# Reading an antibody interface on the UPF0235 protein N825_01235

A histidine on one of the target's strands stands out in a site made largely of small residues: alanine, glycine, serine and threonine. The target is the UPF0235 protein N825_01235 from Rhodospirillales, and the binder is an antibody Fv. Every structure and outcome here reflects a computer prediction of the interface, not a laboratory measurement.

Target sequence: MTPFKPAAGGITVAIRLTPKASRNAVGGIAAGLDAAGQPQAALKVMVTAVPEAGRANEALVKLLAKEWKVAKSSITLVAGATDRNKVLHVAGDTADLMARLNSPAPSPPIQNDPSGRSES

Starting design: VH: QITLKESGPTLVKPTQTLTLTCTFSGFSVSTPGVLASWIRQPPGKALEWLASIFQDDKKFNNPSLKSRLTVTKDTSKNQVVLTMTNMDPVDTATYYCARALFGPNATDAFDIWGQGTLVTVSS VL: DIQMTQSPSSLSTSVGDRVTITCRASQDIMSLLAWYQQKPGKAPKLLIYAADKLESGVASRFSGSGSGTDFTFTISSLQPEDVATYFCQQYVKFNFTFGQGTKLEIK

A model of the two together, with the target as the first chain:
Amino acid sequence: MTPFKPAAGGITVAIRLTPKASRNAVGGIAAGLDAAGQPQAALKVMVTAVPEAGRANEALVKLLAKEWKVAKSSITLVAGATDRNKVLHVAGDTADLMARLNSPAPSPPIQNDPSGRSES
Amino acid sequence: QITLKESGPTLVKPTQTLTLTCTFSGFSVSTPGVLASWIRQPPGKALEWLASIFQDDKKFNNPSLKSRLTVTKDTSKNQVVLTMTNMDPVDTATYYCARALFGPNATDAFDIWGQGTLVTVSS
Amino acid sequence: DIQMTQSPSSLSTSVGDRVTITCRASQDIMSLLAWYQQKPGKAPKLLIYAADKLESGVASRFSGSGSGTDFTFTISSLQPEDVATYFCQQYVKFNFTFGQGTKLEIK
């Protein structure tokens, strides 16, 4: 189950947004429910921005544009403007976007742990 | 009932600018996930996509028509407007507005069309 | 740009017959293909989206299949009200493009 789906002129991405987080980060994939109560995978995203006046939504778009190396202008919020569960549309070549973004999770980053060794 | 209706001139002269208006009834052009589009059909020929605008004003134009096209939205009137410059007899066509809807339980395809308006470009 | 090629360009057949129309894309469009019906003087009407999904309110005699580059539209038993031109359309990316249409008539 994947939060990324082919859509007209690009893809859609189901998002679980956590505002007022300690850092901006793209997390893993979480289980969730859609508006009809059916199972729906969502990409977890954290932003430090507050959830008011669209600020968290703006921070979400900025973070994902940077992470995915796409223009901010290619990303449109299509559902969940006032809800933690959101859907974004990303304009572009659908096959290229699916291949790039619907990839297996990357290896864990090396953590800054002075007491242990990281292995990659 | 959700409807789209095109309005504007039916006859323009070569080099003139065409302005067409699409009025949405029963549905808001500002609804998240709405993509309003202009599509034309020359007599007896295939449909050709011209331009689209999302509810958040993100726009897409047919590259073969370059900067001839401007699509805008007037949320207070629930309208989408197409402007097409430097009209030529080859631009004679029926002009449609259409809607696609994205999001949960949406088709992503053009599920609602206006009736269309024939625009003739002639001296 | 993605070119969409339909065949046949026209078709004349009898009420009750099975009708098959094909659409080929010049490159992989996954399943992002729609089929429209257009009657003379009228706007297109969406019949099938996502290659094989029936639009709400559309009769079950209409169906679609295929993925990638080769797609098929079928009317299982032709009815008099099905006289129209039928178009495929890819929507995998902007510049959305349409097939040139198949004119369906009853002989």

Binder residues carry H: or L: for the heavy or light chain, and target residues have no prefix. Numbering is sequential along each chain.

At the start, that histidine, H89, touches H:F54 and H:F102. CDR-H2 lies along the strand containing T76, while the light chain covers P6 to G9 and reaches D93 and T94.

## Aromatic residues around the site

Round 1 tries H:F60Y in CDR-H2, where the phenylalanine rests against A91. The prediction: no real change in binding. Tyrosine meets the same alanine, so its hydroxyl seems to add little, and the starting design stays.

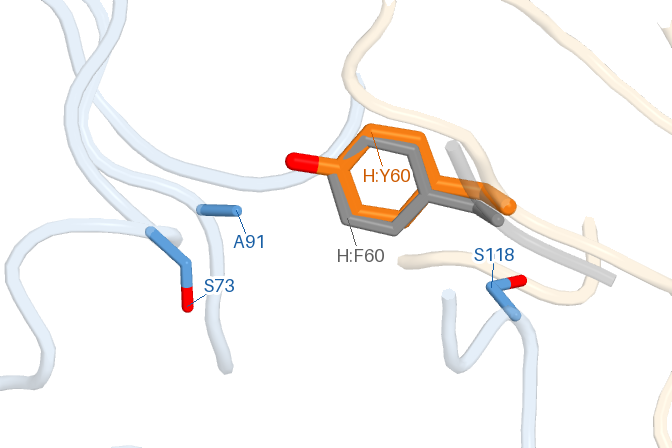
H:F60Y near S73, A91 and S118, with the old side chain gray, the new one orange and target residues blue. These views use one predicted model apiece and draw its polar contacts as dashes; the description keeps to bonds found in a majority of the models.

Round 2 tries H:F102M/L:Y91F. H:F102 in CDR-H3 touches A7, A8, V78 and H89, while L:Y91 in CDR-L3 touches A8 and shares a backbone hydrogen bond with G9. Once the pair is introduced, the binder is predicted to be neither tighter nor weaker, and the pair is set aside. Methionine keeps only A8, and L:M30 trades P6 for A95. L:F91 retains its predecessor's contacts, as befits a hydrogen bond that needs no side chain.

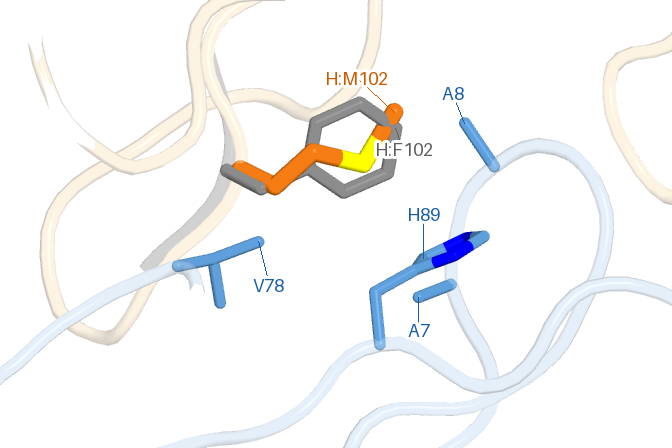
H:F102M with A7, A8, V78 and H89.

## The tip of CDR-H3

Round 3 tries H:F60Y/H:P104W. The phenylalanine contacts A91, and the proline only grazes A79. With this pair, the binder likely ranks above the starting design in predicted binding, and it becomes the best design so far.

H:Y60 still meets A91. H:W104 spreads over P3, F4, K5, V13, A14 and Q40, and its backbone hydrogen-bonds to K5. Next door, H:N105 gains a hydrogen bond to D34. Since H:F60Y alone is neutral, the broad indole ring probably supplies the gain.

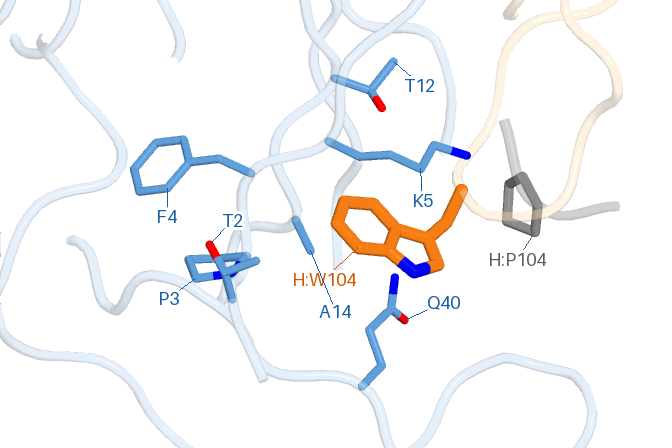
H:P104W with P3, F4, K5, A14 and Q40.

Round 4 tries H:G103D, at a glycine whose backbone hydrogen-bonds to K5. This substitution is expected to weaken the complex and is dropped. Aspartate loses that bond and only brushes K5, A79 and V87, although H:F102 picks up A7. The loop may need glycine's flexibility, or may struggle to place a charge beside nonpolar residues.

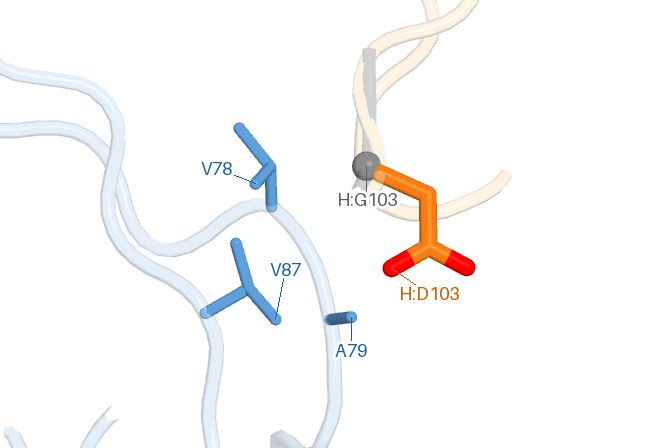
H:G103D with V78, A79 and V87.

## CDR-H1 and CDR-H2 along the strands

Round 5 tries H:G33L/H:D56L. H:G33 shares a backbone hydrogen bond with V78, and H:D56 both touches and hydrogen-bonds to T76. With these substitutions, the binder is expected to bind far less tightly, so neither is kept. No reliable bound arrangement emerges. Leucine cannot replace aspartate's side-chain hydrogen bond and may crowd the glycine site, but the two effects cannot be separated.

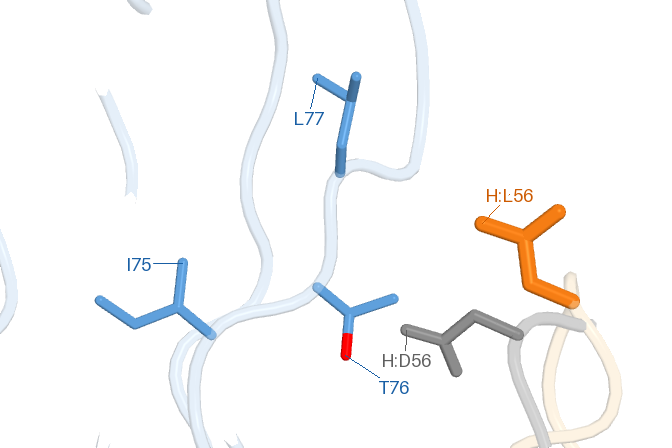
H:D56L with I75, T76 and L77.

Round 6 tries H:Y60I, replacing the ring that lies against A91. The predicted result: a worse binder, so tyrosine stays. Isoleucine finds no lasting contact, and H:D56 lets go of T76. H:W104 exchanges P3 for D34 and V87, and L:V92 gains a backbone hydrogen bond with G10. A shorter, β-branched side chain may seat CDR-H2 less well than an aromatic one.

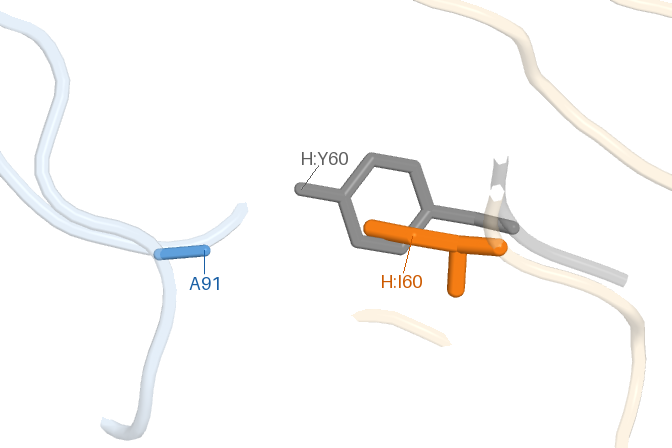
H:Y60I with A91.

## CDR-H3 from tip to base

Round 7 tries H:W104V, at the tryptophan spanning P3 to K5, V13, A14 and Q40. Once valine is introduced, the modelled binder becomes weaker, and tryptophan is retained. Valine touches only D34, and the hydrogen bonds to K5 and from H:N105 to D34 disappear. Lost coverage may contribute, as may valine's branching close to the backbone.

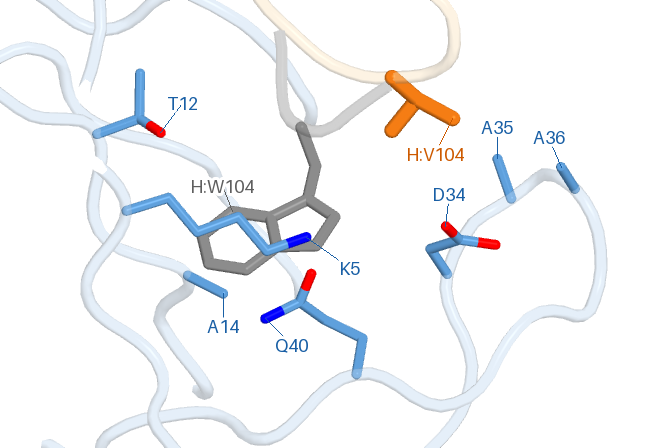
H:W104V with K5, A14, D34, A35 and Q40.

Round 8 tries H:D108E. The aspartate sits against A7 and hydrogen-bonds to the backbone of A8. With glutamate, the binder is predicted to rank above the best design so far, and the substitution is carried forward.

Glutamate makes the same contacts, so these do not explain the gain. H:W104, however, leaves P3, F4 and its hydrogen bond to K5, and gains D34, A35 and N85. The extra methylene may let the loop settle differently while keeping its hold on A8.

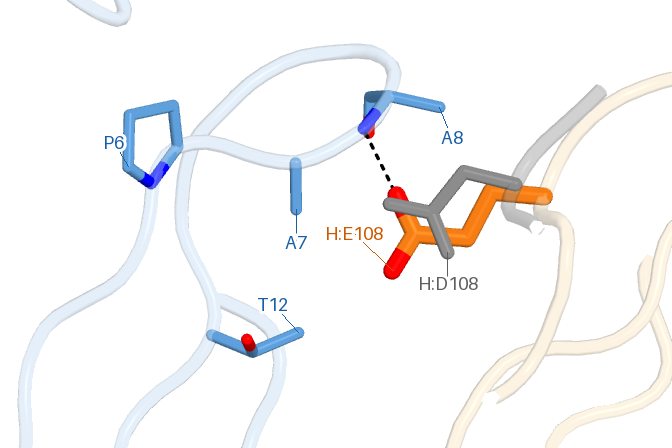
H:D108E with P6, A7, A8 and T12.

## Side-chain size in the heavy-chain loops

Round 9 tries H:Y60I with H:E108 now in place and the tyrosine still against A91. This substitution is expected to weaken the complex and is not kept. Isoleucine again has no stable partner. This time other contacts hold, which suggests that the cost arises at H:60 itself.

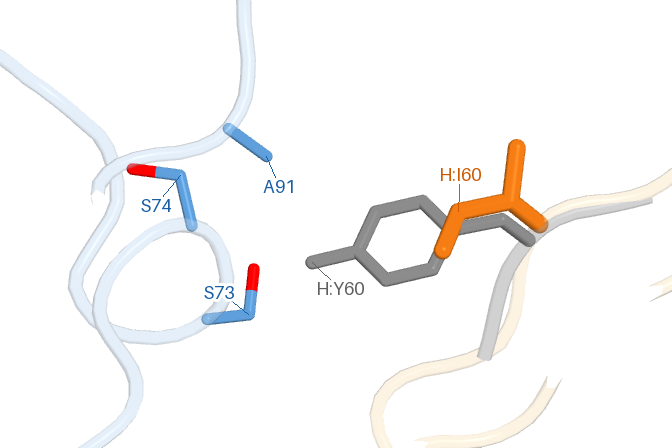
H:Y60I with S73, S74 and A91.

Round 10 tries H:Y60W/H:W104S. The tyrosine meets A91, and H:W104 covers A14, D34, A35, Q40 and N85 to V87. With this pair, the binder is expected to bind about as tightly, and the best design so far stands.

H:W60 only skims A91, and H:S104 scarcely reaches A79 and V87. H:P32 and H:F54 gain contact with V78 as H:G33 loses its bond there, and H:K58 moves its hydrogen bond from the backbone of I75 to that of S73. This rearrangement may offset the missing indole, so a large residue at H:104 is apparently not essential in every setting.

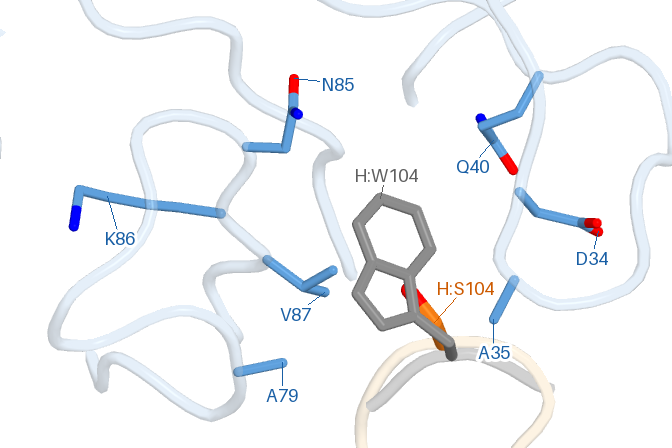
H:W104S with D34, A35, Q40, A79 and N85 to V87.

Round 11 tries H:P32N/H:G103Y. The proline lightly touches L77 and V78, and the glycine just reaches V78, A79 and V87. The prediction: a far worse binder, which is discarded. Its placement is too uncertain to read contacts from. Losing proline's rigidity or adding bulk at the glycine could each be responsible.

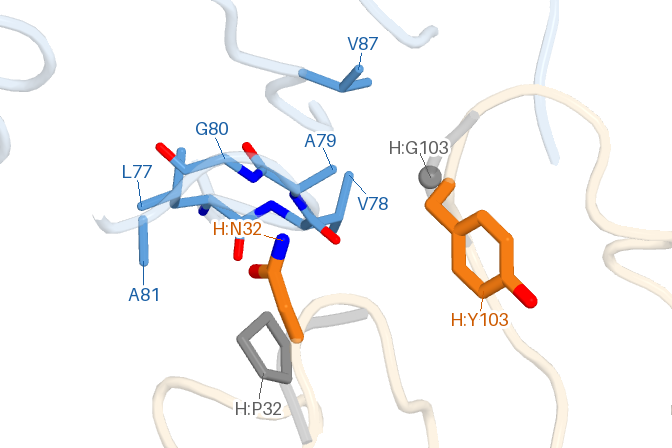
H:P32N/H:G103Y laid onto the earlier design's pose, with L77 to A81 and V87.

## Around the target's alanine and glycine loop

Round 12 tries L:N95S in CDR-L3, where the asparagine has no persistent target contact. Once serine is introduced, the binder is predicted to become tighter, and this is the new best design so far.

Serine makes no steady contact either. Elsewhere, H:P32 gains V78, and H:K58 gains S74 and a hydrogen bond to T76, while H:Y60 leaves A91 and L:V92 loses its packing against T94. The effect is presumably indirect, perhaps through loop shape. Evidently the A91 contact is not the whole reason that H:60 prefers a ring.

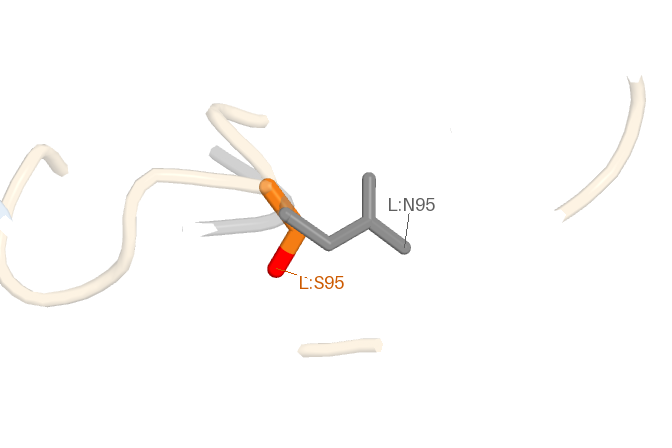
L:N95S, with no target residue close enough to be drawn.

Round 13 tries H:E108D, at the glutamate that touches A7 and bonds to the backbone of A8. With aspartate, the binder likely ranks below the best design so far in computed binding, so glutamate remains. Aspartate keeps the hydrogen bond but leans on A8 instead of A7. H:W104 swings from D34 and A35 back to P3 and K5, and H:K58 loses its bond to T76. This reversal supports the idea that side-chain length here positions the loop tip.

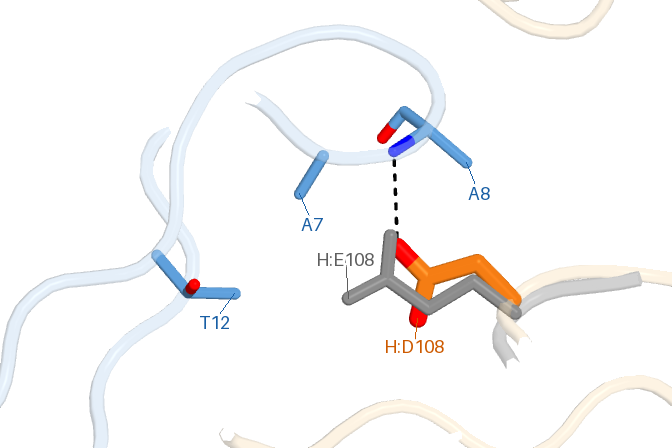
H:E108D with A7, A8 and T12.

Round 14 tries H:G103I/L:F94R. The glycine grazes V78, A79 and V87, while the phenylalanine lies against A8, G9 and H89. The pair is expected to weaken the complex greatly and is rejected. No dependable binding geometry is found. Isoleucine may strain CDR-H3, and arginine puts a charge where a flat nonpolar ring sat, but neither is tested alone.

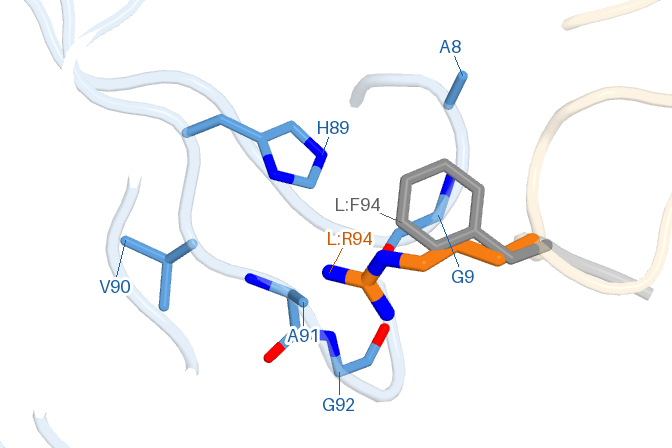
L:F94R laid onto the earlier design's pose, with A8, G9 and H89 to G92.

Round 15 tries L:L32W in CDR-L1, where leucine contacts P6 and A7. With tryptophan, the binder is expected to bind far less tightly, and leucine stays. The indole keeps those contacts and adds A8, but L:M30 loses P6 and A95, and L:Y91 loses its backbone bond with G9. The larger ring probably wedges its neighbors away from the target.

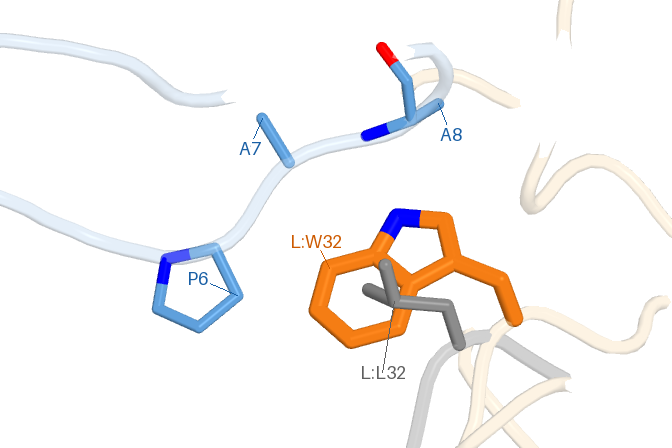
L:L32W with P6, A7 and A8.

## What the target wants from a binder

The best design overall carries H:F60Y/H:P104W/H:D108E/L:N95S. It is predicted to bind far better than the start, with a confidently modelled interface.

Final design: VH: QITLKESGPTLVKPTQTLTLTCTFSGFSVSTPGVLASWIRQPPGKALEWLASIFQDDKKYNNPSLKSRLTVTKDTSKNQVVLTMTNMDPVDTATYYCARALFGWNATEAFDIWGQGTLVTVSS VL: DIQMTQSPSSLSTSVGDRVTITCRASQDIMSLLAWYQQKPGKAPKLLIYAADKLESGVASRFSGSGSGTDFTFTISSLQPEDVATYFCQQYVKFSFTFGQGTKLEIK

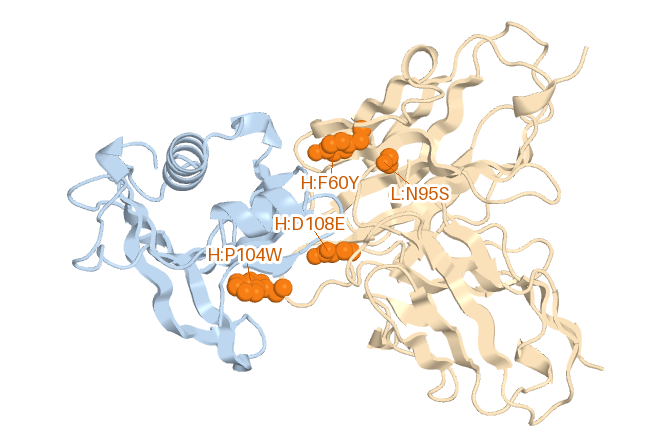
The whole final complex, with the target pale blue, the binder pale orange and side chains that differ from the start as orange spheres.

The predictions favor a binder that holds both the P6 to G9 stretch and the strands bearing T76 and H89. On the first, they prefer glutamate to aspartate at H:108 and leucine to tryptophan at L:32, with backbone hydrogen bonds from CDR-L3 to G9. Nearby, L:K93 forms a salt bridge with D93, and serine is preferred to asparagine at L:95.

On the strands, H:Q55, H:D56 and H:K58 supply hydrogen bonds, while the rings of H:F54, H:F102 and L:F94 meet H89, though methionine at H:102 is tolerated alongside L:Y91F. The predictions also favor an aromatic residue at H:60 and tryptophan at H:104, where serine keeps pace in its one test, paired with H:Y60W.

They argue against isoleucine at H:60, valine at H:104 and aspartate at H:103, where glycine is the safest choice. Replacing H:P32, H:G33, H:D56 or L:F94 also looks risky, although that evidence comes only from paired substitutions.